# Mutants of a minibinder against a DinB-like domain-containing protein

The target was a DinB-like domain-containing protein from a Dehalococcoidia bacterium.

Target sequence: MTEADSVASLLEQIGAEQRRLRGLLTGRDPSLLAGRTPAGKWSVAENVRHLLFAEQAHLGRLLPGGPQWSTLGLPPTGMQRQERFRAMASAAPSIEDVFDAWSVAHASTRELAGRDTEEVRKALTRNLKHLRSHVTLIERLLRVRAGR

Starting binder sequence: SRIDVETLAEIVTDVNMMLEDAGEENWDQVDELNDKLREVDGDPEVIVDLLVEYLSVRMLKLLKDELADHGEFELAAVAEAAYQEAKRQGKSQ

A model of the two together, with the target as the first chain:
Amino acid sequence: MTEADSVASLLEQIGAEQRRLRGLLTGRDPSLLAGRTPAGKWSVAENVRHLLFAEQAHLGRLLPGGPQWSTLGLPPTGMQRQERFRAMASAAPSIEDVFDAWSVAHASTRELAGRDTEEVRKALTRNLKHLRSHVTLIERLLRVRAGR
Amino acid sequence: SRIDVETLAEIVTDVNMMLEDAGEENWDQVDELNDKLREVDGDPEVIVDLLVEYLSVRMLKLLKDELADHGEFELAAVAEAAYQEAKRQGKSQ
Repeated sequence: MTEADSVASLLEQIGAEQRRLRGLLTGRDPSLLAGRTPAGKWSVAENVRHLLFAEQAHLGRLLPGGPQWSTLGLPPTGMQRQERFRAMASAAPSIEDVFDAWSVAHASTRELAGRDTEEVRKALTRNLKHLRSHVTLIERLLRVRAGR
Repeated sequence: SRIDVETLAEIVTDVNMMLEDAGEENWDQVDELNDKLREVDGDPEVIVDLLVEYLSVRMLKLLKDELADHGEFELAAVAEAAYQEAKRQGKSQ
């Protein structure tokens, strides 16, 4: 019998992954973080911006004021063609500015801690799984570009 | 040979996110698909069957296009196969 994670535990795990990723990328050469691969895969920087967008999409929609979209996020490619997201698609913020904006967005989702419902737990779990998958992609990209 | 199911599940999530603005998303179905994708050993035939079972023709088209835009060409080919199979079966968009 497996006990489901609480909303508080899920929020902590998401925050922990965000902090771990920030630690992994801090101090790295910006050229390692920028630029897509020759095959056209999203850069490390694009992946991090997408995680900011995704947290707002998965969790911000549950908040009374809605997602409060950061201009530093990066929506999926299919959404980037929409006029409201076009400025995001052309932006190139520093990785530190993206992490700062993401920290603000995550702090806002802590309001969900008082709503330990199945709906909230499912959304948090979805975001956490998506986050971990992108972190795995980022780690792979870093190994390839570093020649490891 | 082995399909990267983590990357595939991540992009499936992104496709459903695209549909949310139109009220056409289905998070229960996508979450169930992604849990199943993460349980398989990257067998392309099983993955194609799961994609066809869980995703509409419209979602499969968006998925193959998004994967290609990400440079994930092996995954895009798997999604293309699922898209063509779903169309052959006459599934609704």

All structures and effects on binding reported here were predicted by computation, and none was measured in a laboratory.

## Binder helix 1 and its surroundings

The first mutant was M17L/D69H/G71W. In its parent, the starting binder, M17 lay against target F53, A54, A57 and H58, D69 met target T77, and loop residue G71 grazed target A39–K41. Carrying these mutations, the modelled complex appeared less stable, and the parent was kept. L17 retained only target A57 and H58, H69 left target T77, and W71 met target K41, which lost its salt bridge to binder E72. Any of these losses could have contributed.

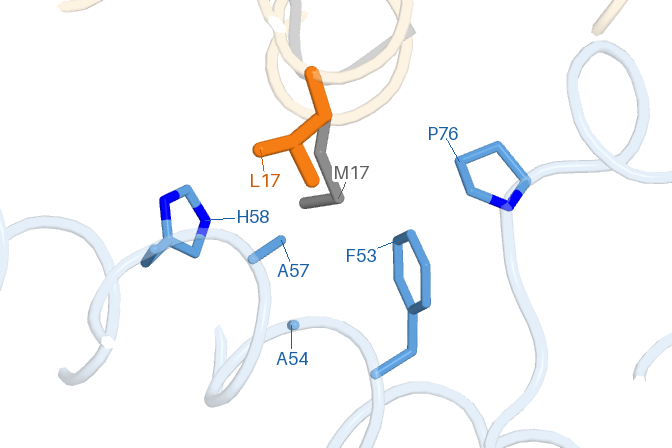
M17L near target F53, A54, A57 and H58, with the old side chain gray, the new one orange and target residues blue. Each close-up shows one of several predicted models, with close polar atoms joined by dashes; the text goes by what most predictions agree on, which may be fewer bonds.

E10M/M17L/E20L combined the same leucine with changes to E10, which contacted target S133 and hydrogen-bonded to H134, and E20, salt-bridged to target R61. The model indicated a stronger interface, and this mutant became the parent. M10 rested against target S133 and H134, L17 met H58, and L20 skimmed A57 and R61. Nonpolar side chains may have been cheaper to bury than glutamates, although no mutation was isolated.

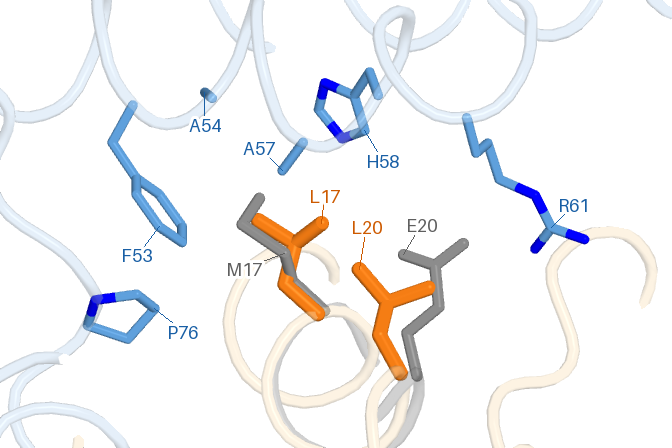
M17L and E20L near target A57, H58 and R61.

N16E/L19Q changed two helix 1 residues without lasting target contacts. Predicted binding was better, and both mutations were carried forward. Neither new residue engaged the target, and binder D69 lost a salt bridge to target R81, so the contacts did not explain the gain.

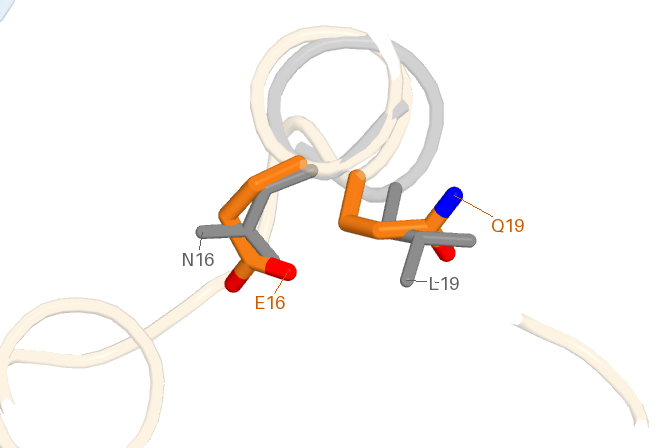
N16E and L19Q, with no target residue close enough to be drawn.

M10Y/E24R/H70Y altered M10, beside target S133 and H134, loop residue E24, against the like-charged target E119, and H70, on target W42. The modelled complex appeared far less stable than the parent, and the mutant was discarded. Y10 additionally reached target L137, R24 had no lasting contact, and Y70 stayed on target W42. A rigid ring may have fitted position 10 less well than flexible methionine.

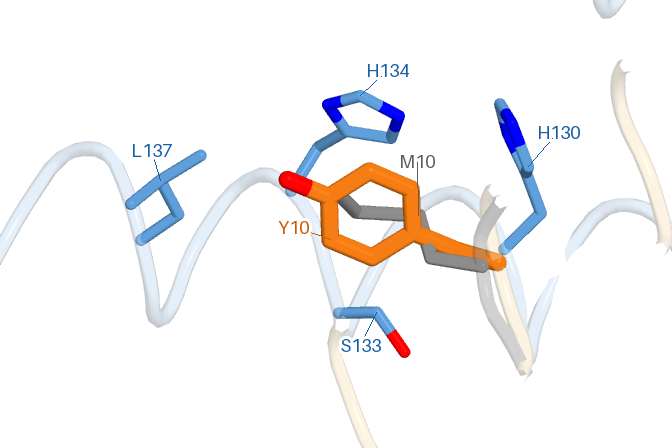
M10Y near target H130, S133, H134 and L137.

L17V/M18L replaced L17, which in this parent touched target A54, A57 and H58, and M18, which covered target P76, G78 and M79. The model indicated a weaker interface, so neither was kept. V17 met target F53, A57 and M79 instead, while L18 lost target P76. Shorter, branched side chains may have filled this surface less well, and valine is also less favorable in helices.

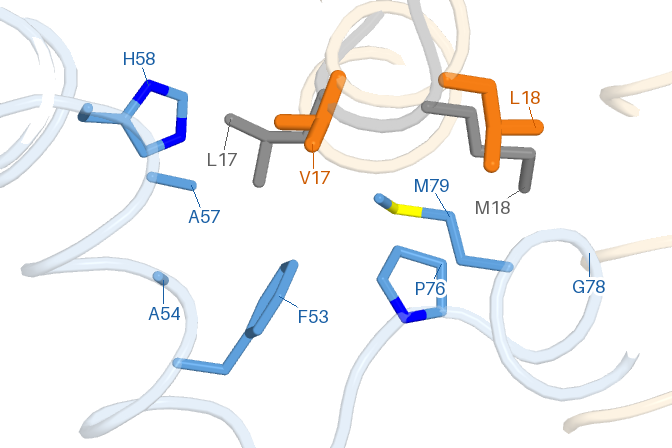
L17V and M18L near target F53, A57, H58, P76 and M79.

## The target's S133–R140 helix and P76–M79 segment

T7E/L8I changed T7, which grazed target R140, and L8, which had no stable target contact. Predicted binding was essentially unaffected, and the parent was retained. E7 only brushed target L137 and R140, forming no salt bridge, and I8 remained unengaged, consistent with peripheral positions.

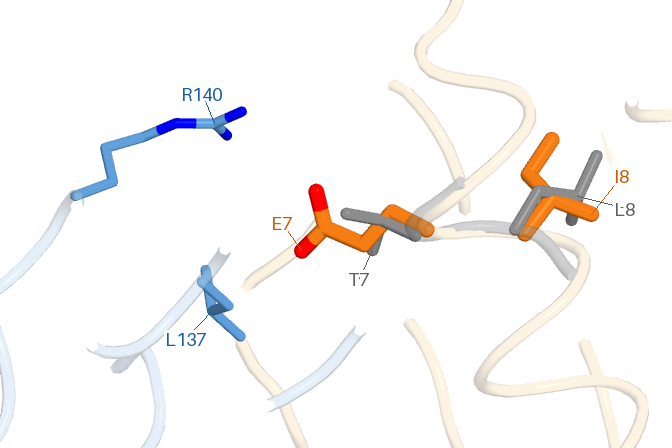
T7E and L8I near target L137 and R140.

In L20M/E66Y, the old L20 touched target M79 and F85 and made a backbone hydrogen bond with R61. E66, on binder helix 4, lay against target P76 and T77 and hydrogen-bonded to the backbone of T77 and G78. The modelled complex appeared about as stable as the parent, which stayed in place. M20 leaned on target R61, and Y66 kept target P76 and T77 without the hydrogen bonds. Close packing may have sufficed, or new contacts, including a hydrogen bond from binder D21 to target Q82, may have compensated.

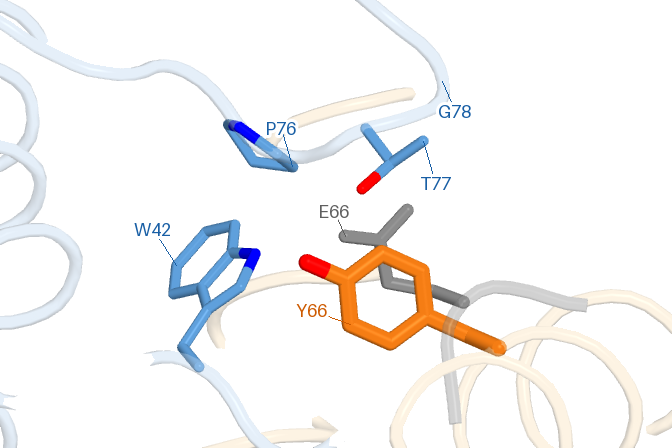
E66Y near target W42, P76, T77 and G78.

M10H/M18L replaced the methionines facing target S133 and H134 and target P76, G78 and M79, respectively. The model indicated a much weaker interface, and the mutant was dropped. Both residues kept their partners, and H10 added a hydrogen bond to target S133, so the contacts offered no clear explanation. As with tyrosine, a ring at position 10 may have been unfavorable, though M18L could have contributed.

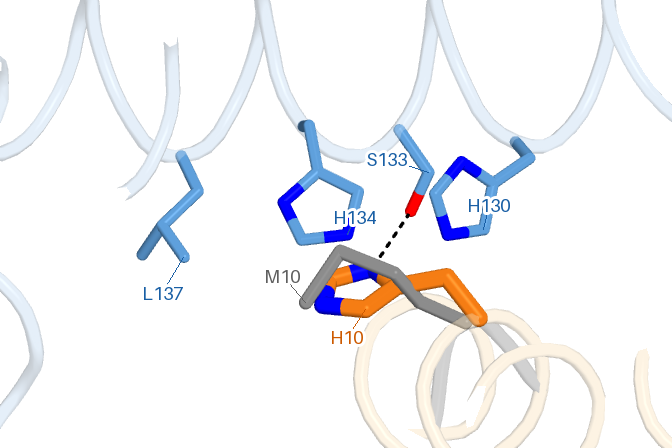
M10H near target H130, S133, H134 and L137.

T7E/D49E/R58E changed T7, at the fringe of target R140, with two residues on binder helices 3 and 4 that lacked lasting target contacts. Predicted binding was about the same, and the parent was kept. E7 again only brushed target L137 and R140, while E49 and E58 found no partners, suggesting that the added negative charge mattered little there.

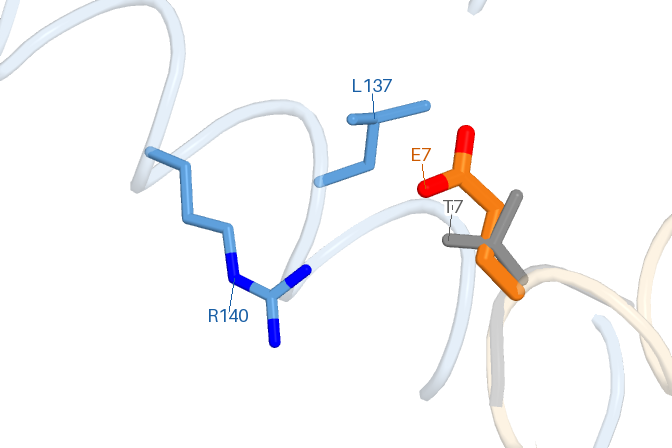
T7E near target L137 and R140.

E66N/E72D shortened E66, which held target P76–G78, and loop residue E72, which lay along target K41 and formed a salt bridge with it. Carrying this pair, the modelled complex appeared far less stable, and neither mutation was adopted. N66 scarcely reached its former partners, while D72 kept the salt bridge but lost the close packing. Side-chain reach probably mattered at one or both positions.

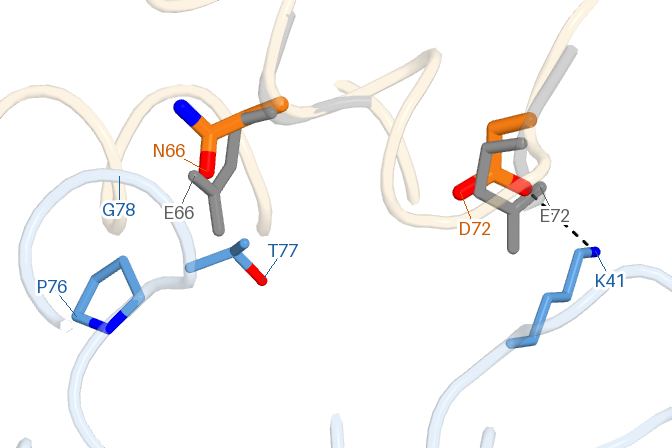
E66N and E72D near target K41, P76, T77 and G78.

## The target's histidines and charged flanks

D4Q/E6D/L20E altered D4, salt-bridged to target R140, E6, hydrogen-bonded to target S133, and L20, beside target R61, M79 and F85. The model indicated a much weaker interface, and the parent was retained. The binder adopted a different pose, with Q4 unengaged, D6 at target W69 and R84, and E20 paired with target K129. Losing a salt bridge and a nonpolar contact together may have undermined the original orientation.

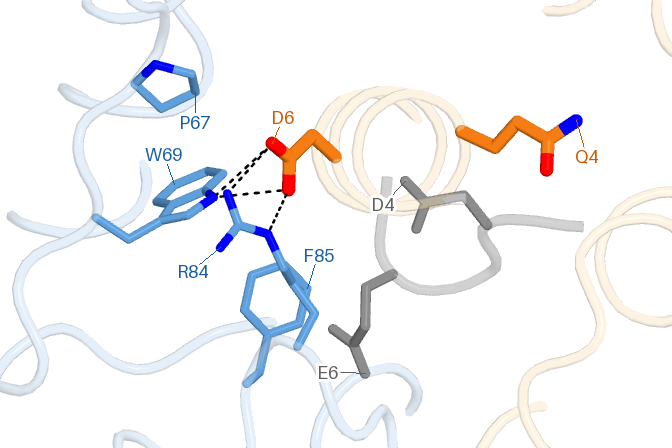
D4Q and E6D with target P67, W69, R84 and F85, the old binder laid onto the new pose.

E6L/D14Y/L20D changed the same E6 and L20 along with D14, which hydrogen-bonded to target H50 and H130 and touched P76. Predicted binding was far worse, and the mutant was discarded. L6 met target S133 and T136, and D20 lost steady contact. Y14 spread to target W42 and H134, hydrogen-bonding to the latter instead of H50 and H130. Broader contact apparently could not replace the interactions lost at binder positions 14 and 20.

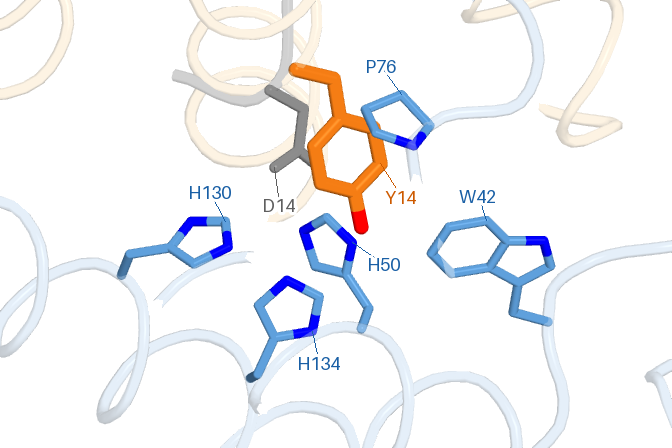
D14Y near target W42, H50, P76, H130 and H134.

E6A/E24I/E66R removed the glutamates contacting target S133, E119 and P76–G78, respectively. The modelled complex appeared far less stable than the parent, which was kept. A6 only grazed target S133, and I24 had no lasting partner. R66 hydrogen-bonded to target T77 but, unlike the earlier tyrosine, no longer lay against P76 and T77, which plausibly contributed to the decline.

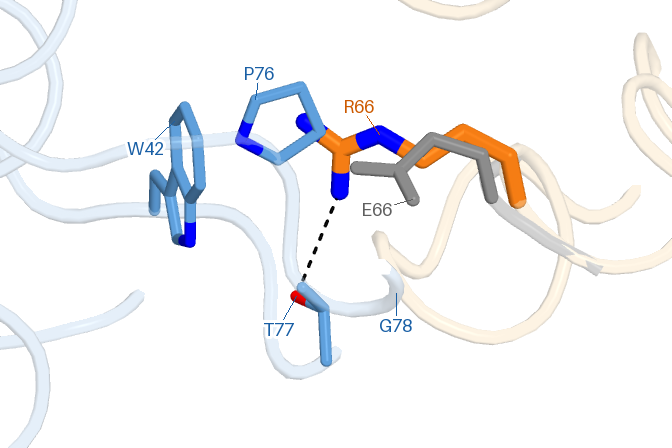
E66R near target W42, P76, T77 and G78.

E6L/D14A/E72Q neutralized the side chains bonded to target S133, to H50 and H130, and to K41. The model indicated a much weaker interface, and none of the mutations was kept. L6 made only glancing contacts, A14 retained just target P76, and Q72 touched target K41 without a salt bridge. The lost histidine bonds were a likely cause, but could not be separated from the other losses.

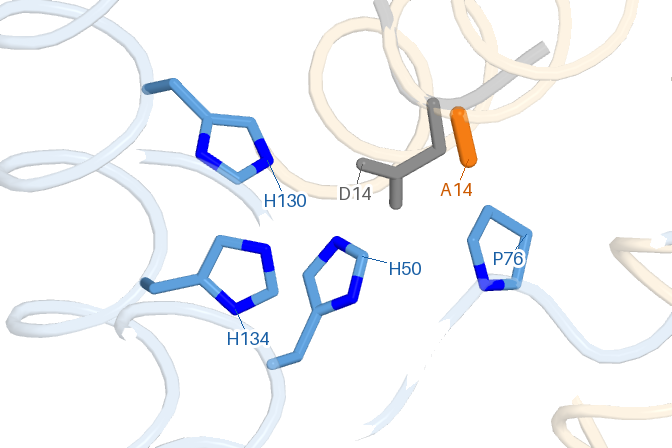
D14A near target H50, P76, H130 and H134.

R38Q/R58E replaced R38, on binder helix 2 close to the similarly positive target K129, and the unengaged R58. Predicted binding was better, and this mutant became the parent. Neither new residue held a target contact, while binder D21 settled against target M79 and F85 and binder D28 lost its salt bridge to target K122. Relief of repulsion was plausible, since R58E had appeared in a neutral mutant, but R38Q was never tested alone.

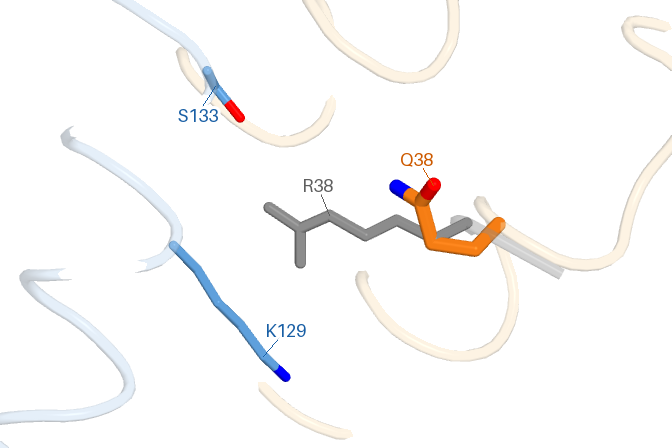
R38Q near target K129 and S133.

D14E/L20I made conservative changes to D14, still bonded to target H50 and H130, and L20, now resting on target R61. The modelled complex appeared far less stable, and the parent was retained. E14 kept both hydrogen bonds and added target H134, I20 moved to target A57, and binder D4 lost its salt bridge to target R140. The longer acid or the β-branched isoleucine may have shifted helix 1.

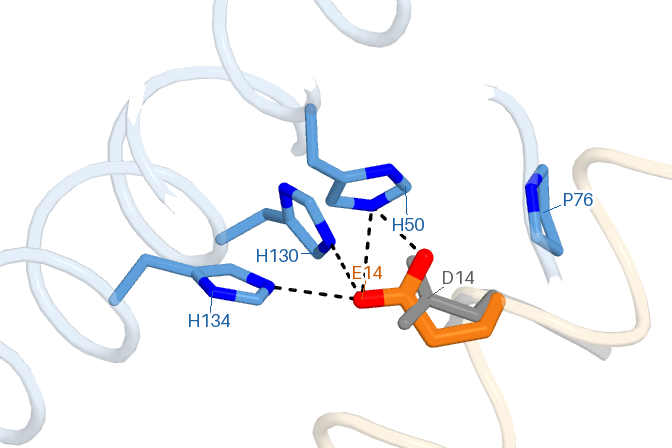
D14E near target H50, P76, H130 and H134.

M18Y/L20D replaced M18, on target P76, G78 and M79, and L20, on target R61. The model indicated a much weaker interface, and the mutant was dropped. Y18 added hydrogen bonds to the backbone of target G78 and M79, and D20 formed a salt bridge with target R61, but binder L17 lost target A54 and H58. The new polar bonds may not have repaid the disturbed packing and the cost of shedding water.

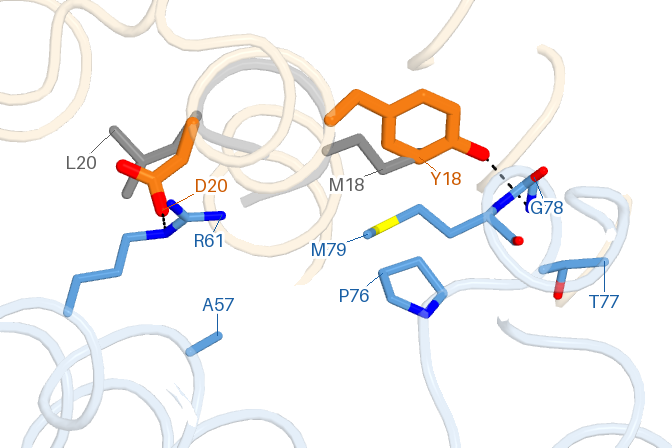
M18Y and L20D near target R61, P76, G78 and M79.

## The interface as a whole

The best design carried E10M/N16E/M17L/L19Q/E20L/R38Q/R58E. It was predicted to bind far better than the starting binder, with a confidently modelled interface.

Final binder sequence: SRIDVETLAMIVTDVELMQLDAGEENWDQVDELNDKLQEVDGDPEVIVDLLVEYLSVEMLKLLKDELADHGEFELAAVAEAAYQEAKRQGKSQ

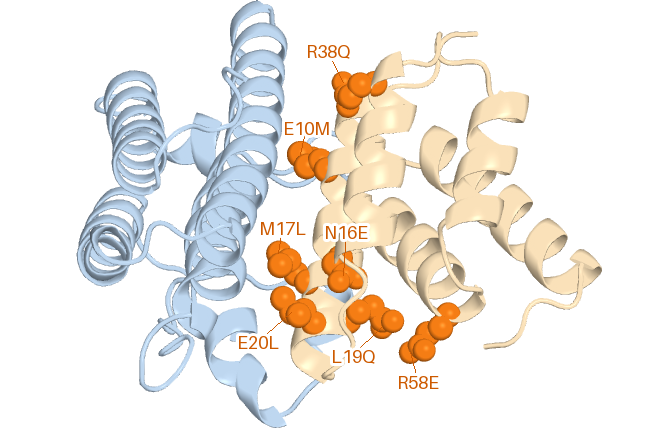
The final complex, with the target pale blue, the binder pale orange and side chains that differ from the start as orange spheres.

Because mutations were always combined, preferences at single positions remained inferences. On binder helix 1, the predictions favored aspartate at position 14, bonded to target H50 and H130, flanked by nonpolar side chains. These were methionine at 10 for target S133 and H134, leucine at 17 for target A54, A57 and H58, methionine at 18 for target P76, G78 and M79, and leucine, or possibly methionine, at 20 beside target R61.

They also favored enough reach at binder position 66 to lie against target P76 and T77, as glutamate and tyrosine did, and glutamate at 72 for target K41. Binder D4, D21, D31 and D35 paired with target R140, R84, R126 and K129, respectively, consistent with a preference for neutral glutamine over arginine at binder position 38. Binder W27, never varied, lay against target H58 and R126.

Disfavored mutants carried rings at binder position 10, any tested replacement at 14 or 18, valine at 17, acids or isoleucine at 20, or asparagine or arginine at 66. Extra hydrogen bonds alone were a poor guide to predicted binding.